# Nanobody changes against a bacterial four helix bundle protein

Target sequence: MAGTIPERDWKIMKMASQNLLETFYKRINQQAIAILKEDTSSEHEKYLKLSQLMQNSNRMIGECFDDWRRSKLIVRLLALQHHGLLSPDLVDQLTEETQKTLKAFEEIRKEA

Starting nanobody, numbered sequentially along the chain: EVQLVESGGGLVQAGGSLRLSCVASGINIDYAFMAWYRQPPGNERDWVATINDDDTLYADSVKGRFTVSRDNAKNTLYLQMNSLEPEDTATYYCWDFNNNIWGQGTLVTVSS

Co-folded model of the target and the binder:
Amino acid sequence: MAGTIPERDWKIMKMASQNLLETFYKRINQQAIAILKEDTSSEHEKYLKLSQLMQNSNRMIGECFDDWRRSKLIVRLLALQHHGLLSPDLVDQLTEETQKTLKAFEEIRKEA
Amino acid sequence: EVQLVESGGGLVQAGGSLRLSCVASGINIDYAFMAWYRQPPGNERDWVATINDDDTLYADSVKGRFTVSRDNAKNTLYLQMNSLEPEDTATYYCWDFNNNIWGQGTLVTVSS
């Protein structure tokens, strides 16, 4: 992309960042509850599934939420989109240039 | 049950003003991440304005003319629309990020 990150996009995402992180934690907590409630899994299997869930969750936090800088905003948006954390209604608030970039990467992912 | 109800729409002449209200029930909107959108007849829904805590942001097309605010005591989000133009004709919706809910909308028609 030729140019700097649009100020509007940065401001929107900075305003949303804590709410997005809370949404992520809620998703993870709901998955953990589902694991613990499995009738067909042993306690050992439940423990291993929870451990894997936390490990994956820490990696996703790193991809989506760590090191928030304007220069990395597109990378963070793509990571959020990849992990299903970037709702279409939030994307509608971003500049058209950024929306087009996100749509272009979505199309490439579908064709791959 | 969580619900958002918009009101205050109507017919107004170009250059006029309207104030839209979005009354929330079943949730407390204090410091909530909320937004206004609009859908012009026959077109896609467009973002208008966002408020989170005390921070506000506006689409370029409405900046300087529209103001988003809230009254926590009335659990109500407002959109003050000044210097209305025919291009502002649309059904206006409020949206709450955390619950991902929409109101049913209120129609604003701006005549030339």

All structures and binding outcomes here are computed predictions, untested by experiment.

## Asp55→Lys

What does reversing a charge in the binder's CDR2 do?

Result: Predicted affinity falls sharply. Asp55 rests against target Met15, whereas the lysine candidate has no reliable binding pose. Repulsion from nearby target Lys11 is a possible cause.

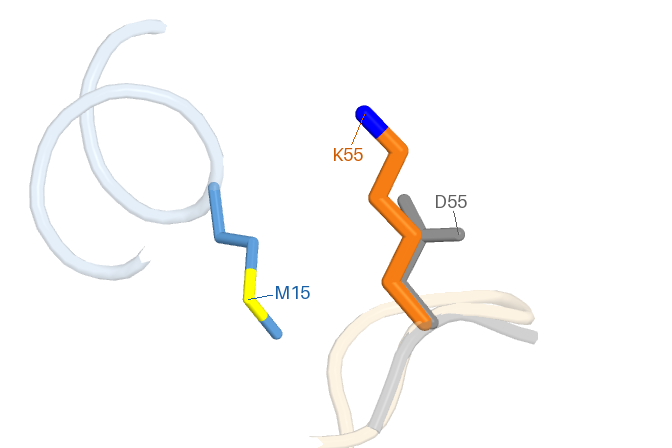
Asp55→Lys overlaid on the reference pose near Met15, with the old side chain gray, the new one orange and target residues blue. The close-ups each come from a single predicted structure, whose polar contacts are dashed; the text counts only contacts that most of the models share.

## Leu57→Tyr

How does an aromatic ring fare at this CDR2 position?

Result: The candidate is far inferior by the score. Leu57 lies against target Lys11 and Ile12, but with tyrosine no dependable pose emerges. The ring may be too bulky for the space.

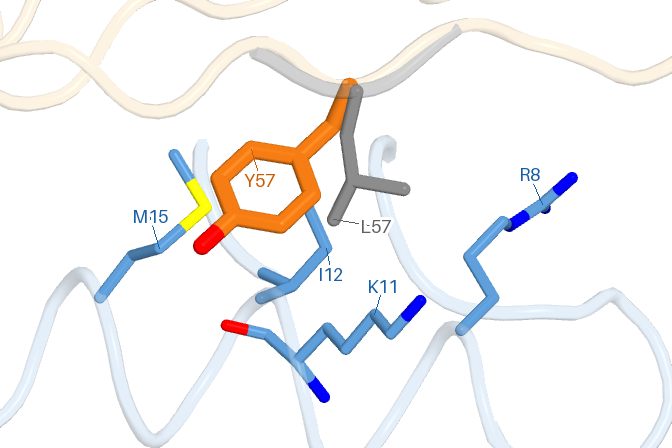
Leu57→Tyr overlaid on the reference pose, with target Arg8, Lys11, Ile12 and Met15.

## Leu57→Val

What about a shorter hydrocarbon side chain here?

Result: Predicted affinity rises. Valine keeps leucine's contacts with target Lys11 and Ile12 and adds Arg8 and Met15. Its compact shape probably lets CDR2 settle closer to the helix. This candidate becomes the reference.

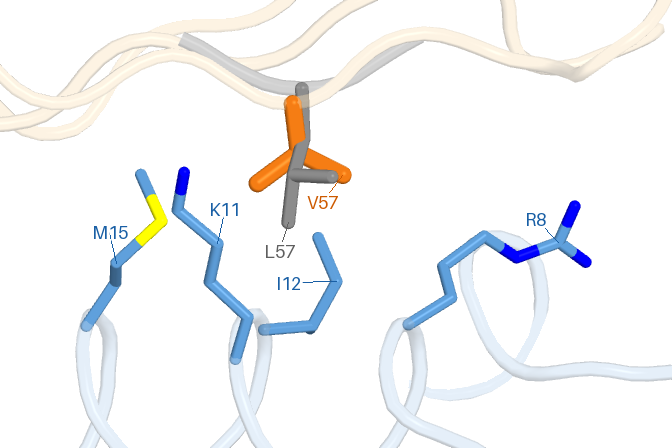
Leu57→Val with target Arg8, Lys11, Ile12 and Met15.

## Asn98→Asp

What happens when this CDR3 amide becomes an acid?

Result: A steep fall in predicted affinity follows. Asn98 hydrogen-bonds to target Asn19, while the aspartate candidate cannot be placed with confidence. Aspartate lacks the amide's hydrogen-bond donor and may also be repelled by target Glu22.

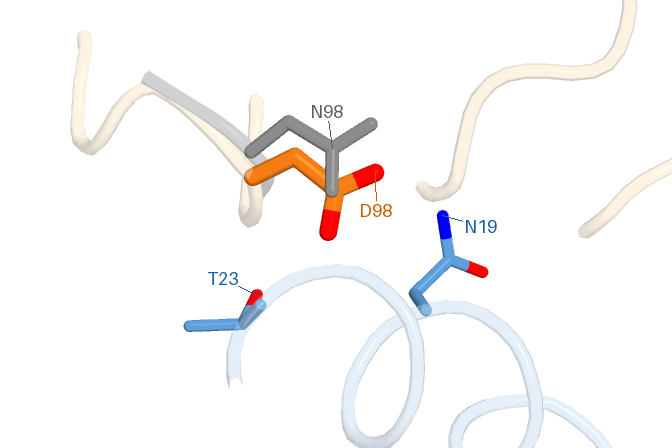
Asn98→Asp overlaid on the reference pose, with target Asn19 and Thr23.

## Asn99→Tyr

How does the neighboring CDR3 position respond to tyrosine?

Result: The score is essentially unchanged. Neither side chain makes lasting contact with the target, which probably explains the indifference. The reference keeps Asn99.

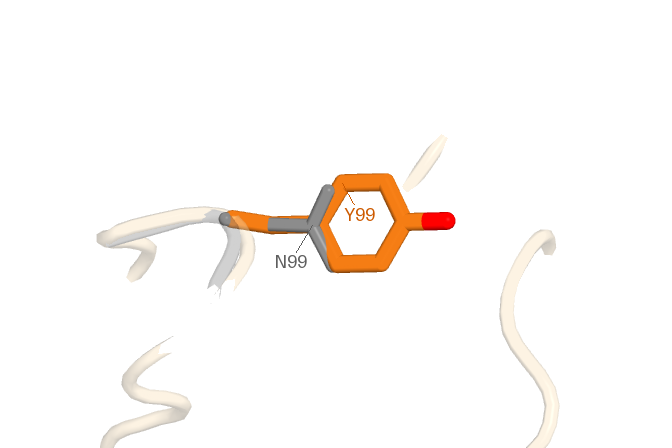
Asn99→Tyr, with no target residue near enough to draw.

## Asn52→Ala

What follows from trimming this CDR2 side chain to a methyl group?

Result: Predicted affinity holds level. Alanine still touches target Met15 but gives up asparagine's hydrogen bonds to the Met15 backbone and to Asn19. Binder Phe33 also leaves Asn19, while binder Asp55 and Asn98 gain packing against target Lys11 and Asn19, respectively, perhaps compensating. Asn52 stays.

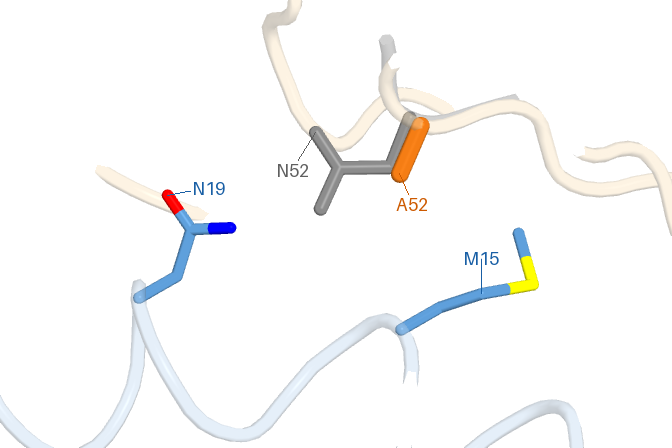
Asn52→Ala with target Met15 and Asn19.

## Asn100→Tyr

What does a larger side chain do further along CDR3?

Result: By the score, this candidate is inferior. Asn100 only grazes target Asp89, and tyrosine only grazes Ser87. Such faint contacts do not explain the decline.

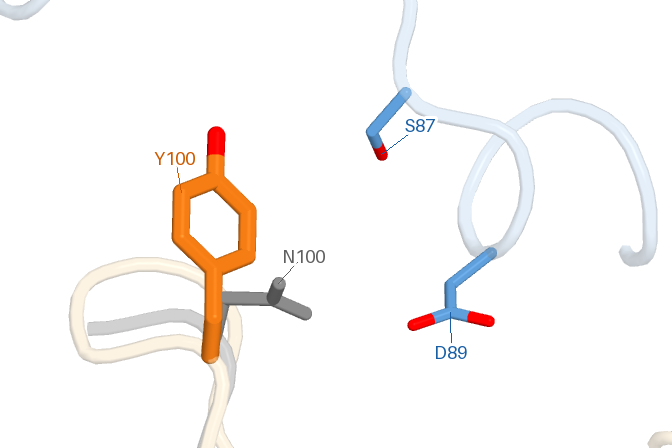
Asn100→Tyr with target Ser87 and Asp89.

## Phe97→Asn

How does a small polar group compare with this CDR3 ring?

Result: Predicted affinity falls a long way. Phe97 presses against target Asn19, Leu20 and Leu90, whereas asparagine merely brushes Asn19. Binder Phe33 and Asn52 lose their Asn19 contacts too. The ring appears to cover a hydrophobic patch and support its neighbors.

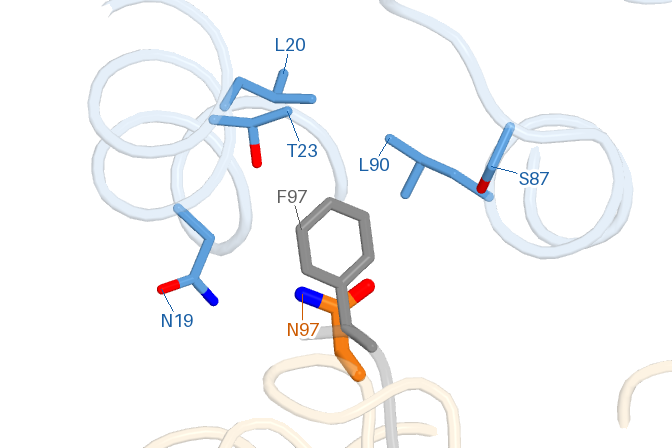
Asn97 replacing phenylalanine (Phe97→Asn), with target Asn19, Leu20, Thr23, Ser87 and Leu90.

## Asn52→Ile

What does a branched hydrophobic side chain do at this CDR2 site?

Result: The candidate scores as far inferior. Asparagine's contacts with target Met15 and Asn19 give way to an uncertain pose. Since alanine is tolerated without the hydrogen bonds, the likelier problem is isoleucine's bulk close to the backbone.

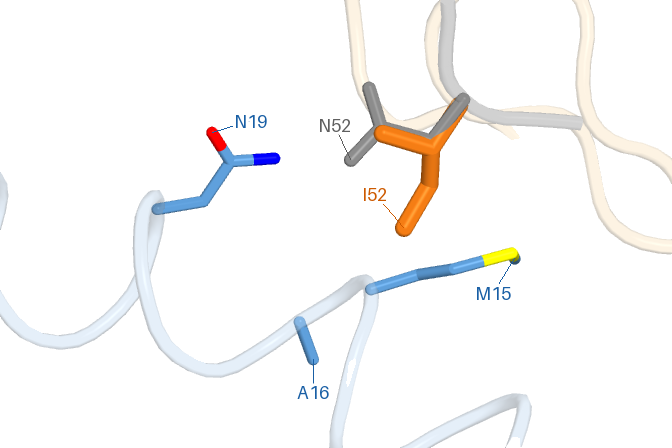
Asn52→Ile with target Met15, Ala16 and Asn19.

## Asn52→Gln

And if the amide is extended by one carbon?

Result: Predicted affinity is about the same. Glutamine stays against target Met15 but makes neither of asparagine's hydrogen bonds, and binder Phe33 loses contact with target Asn19. Those bonds again seem dispensable. The reference is unchanged.

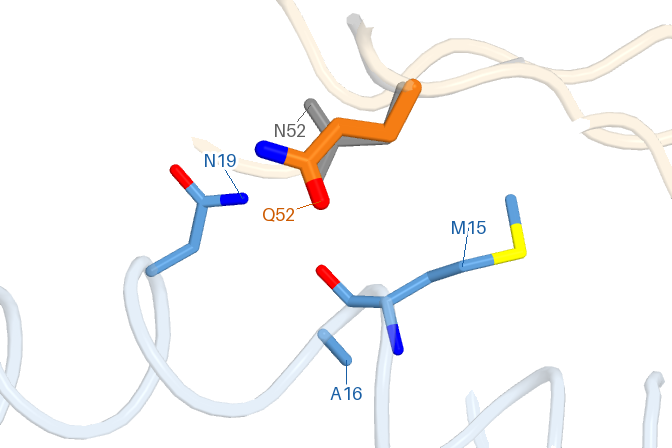
Asn52→Gln with target Met15, Ala16 and Asn19.

## Thr50→Met

How does a long nonpolar side chain fare early in CDR2?

Result: There is a large fall in predicted affinity. Thr50 touches target Ile12 and hydrogen-bonds to Gln93, while methionine yields no convincing pose. It removes the hydroxyl and probably crowds the site.

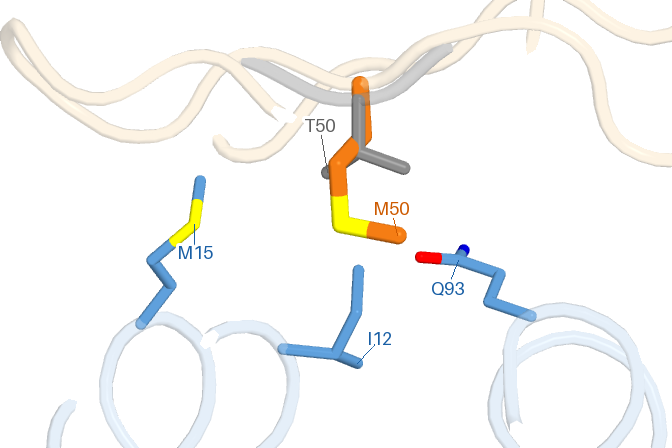
Thr50→Met overlaid on the reference pose, with target Ile12, Met15 and Gln93.

## Tyr58→Leu

What comes of exchanging this CDR2 ring for leucine?

Result: Candidate and reference are comparable by the score. Tyrosine's glancing contact with target Arg8 disappears, and binder framework residue Arg45 gains a salt bridge to target Asp89. Position 58 seems peripheral, and the change is not kept.

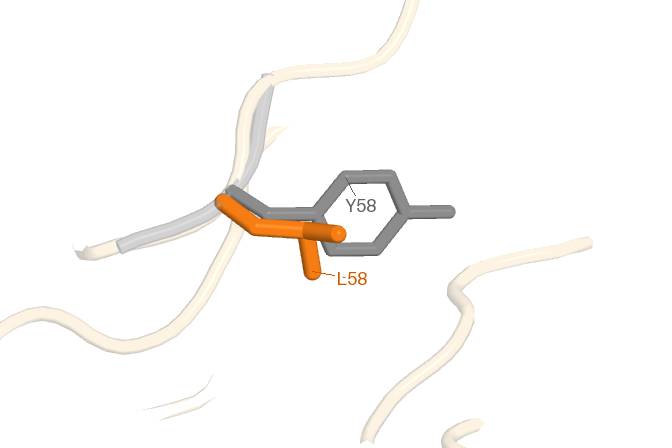
Tyr58→Leu, with no target residue near enough to draw.

## Asn52→Lys

What does a positive charge do at binder position 52?

Result: This candidate is superior by the score and becomes the reference. Like asparagine, lysine lies against target Met15 and hydrogen-bonds to its backbone and to Asn19. The matching contacts leave the gain unexplained, though a flexible chain ending in a charged hydrogen-bond donor may suit this spot.

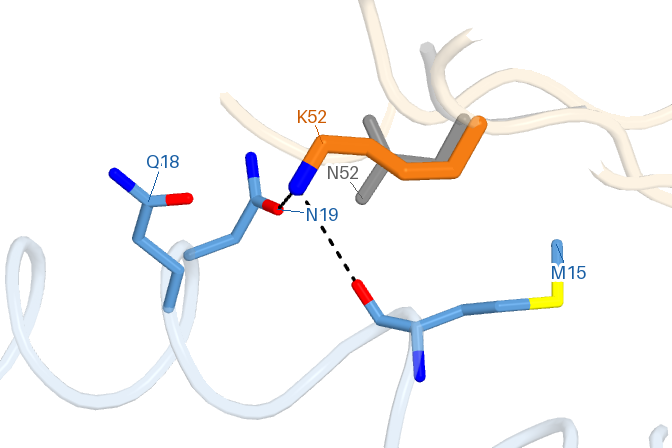
Asn52→Lys with target Met15, Gln18 and Asn19.

## Asp55→Arg

With Lys52 in place, how does arginine fare nearby in CDR2?

Result: Predicted affinity falls steeply. Aspartate's contact with target Met15 is replaced by a pose too uncertain to interpret. Both basic replacements fare poorly here, consistent with repulsion from target Lys11 and Lys14, although their greater length could also matter.

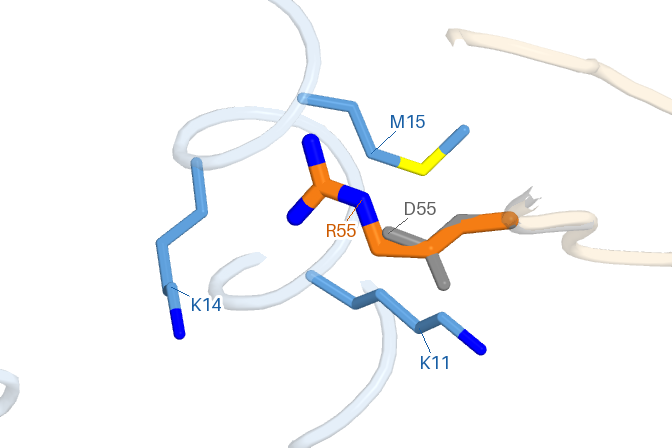
Asp55→Arg overlaid on the reference pose, with target Lys11, Lys14 and Met15.

## Phe33→Leu

How does leucine compare with this CDR1 ring?

Result: The score hardly moves. Phenylalanine contacts target Met15, Ala16, Asn19 and Leu90, while leucine retains only Ala16. The contacts do not explain why this costs so little. Phe33 remains in the reference.

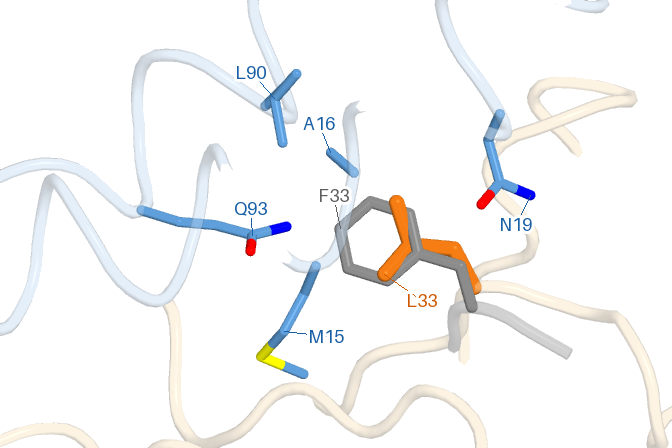
Phe33→Leu with target Met15, Ala16, Asn19, Leu90 and Gln93.

## Phe97→His

What about a polar ring at this CDR3 position?

Result: By the score, histidine is far inferior. It keeps contact with target Asn19 and adds a hydrogen bond there, but loses Leu20. Binder Lys52 also loses its bond to Asn19, and binder Asp55 its contact with target Met15. Both polar replacements thus suggest that hydrophobic coverage matters here.

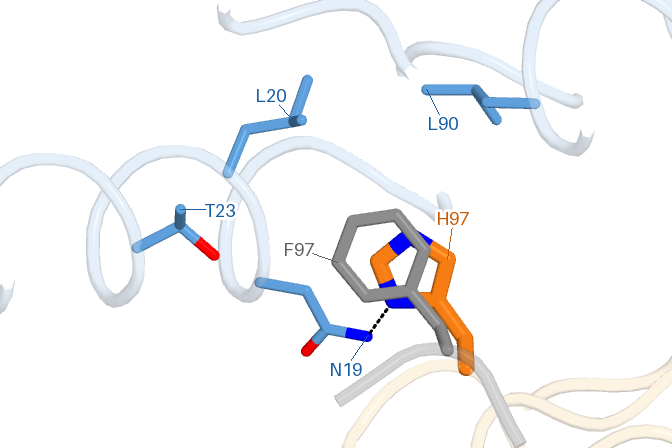
Phe97→His with target Asn19, Leu20, Thr23 and Leu90.

## Asn98→Gln

What does a longer amide do in CDR3?

Result: Predicted affinity rises, making this the reference. Asparagine hydrogen-bonds only to target Asn19. Glutamine keeps that bond, adds bonds to the Asn19 backbone and Thr23, and lies along Asn19 and Glu22. Binder Phe33 also gains contact with target Gln93. The extra carbon plausibly brings the neutral amide within reach of more partners.

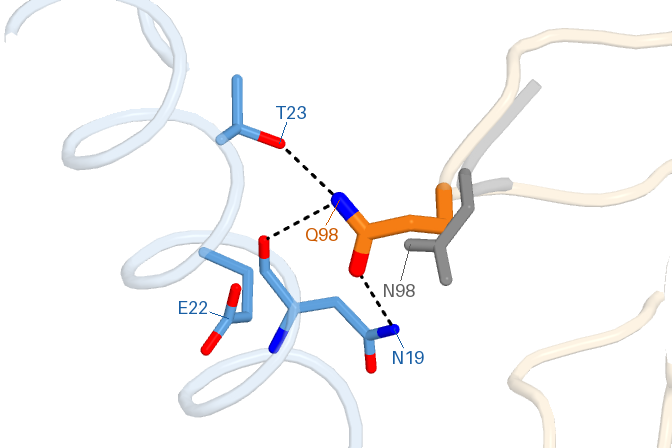
Asn98→Gln with target Asn19, Glu22 and Thr23.

## Lys52→Glu

What does reversing the charge at this CDR2 site do?

Result: The candidate is much inferior by the score. In the current reference, Lys52 touches target Met15 without its earlier hydrogen bonds, and with glutamate no trustworthy pose is found. As similarly sized glutamine was tolerated in an earlier reference, the negative charge is the likely cause.

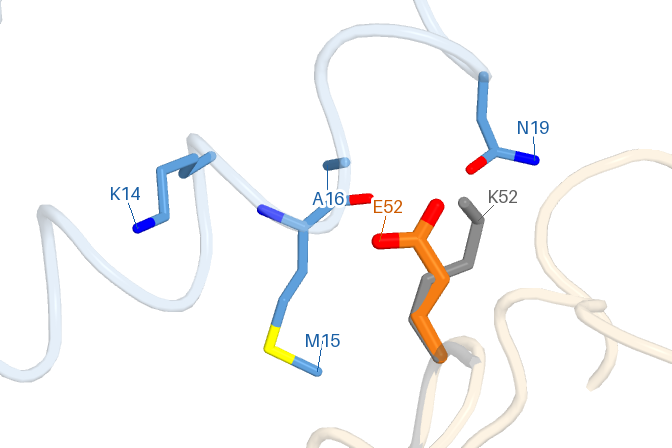
Lys52→Glu overlaid on the reference pose, with target Lys14, Met15, Ala16 and Asn19.

## The final design

The best design carries Asn52→Lys + Leu57→Val + Asn98→Gln. It is far superior to the start by the score, although its predicted interface is only moderately certain.

Final sequence: EVQLVESGGGLVQAGGSLRLSCVASGINIDYAFMAWYRQPPGNERDWVATIKDDDTVYADSVKGRFTVSRDNAKNTLYLQMNSLEPEDTATYYCWDFQNNIWGQGTLVTVSS

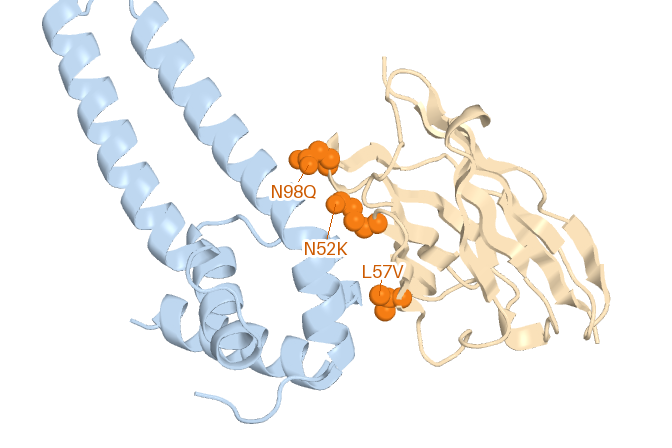
The final complex, with the target pale blue, the binder pale orange and side chains that differ from the start as orange spheres.

## What this target wants from a binder

Along the target helix from Arg8 to Met15, the predictions favor compact CDR2 side chains: valine at 57, aspartate at 55, and threonine at 50, which also hydrogen-bonds to target Gln93. Binder position 52, beside target Met15, does best with lysine but tolerates alanine, asparagine and glutamine.

In CDR3, they favor a hydrophobic ring at 97, covering target Leu20 and Leu90, and a long neutral amide at 98, bonding to target Asn19 and Thr23. Binder Phe33 contacts the same region, though leucine scores similarly. Binder Tyr37, Trp47, Trp95 and Trp102 complete the modelled interface around target Arg8, Ile12, Asp89 and Gln93, but were never varied.

The predictions argue against methionine at binder position 50, isoleucine or glutamate at 52, basic residues at 55, tyrosine at 57 or 100, polar replacements at 97 and aspartate at 98. The changes tried at 58 and 99 make little difference.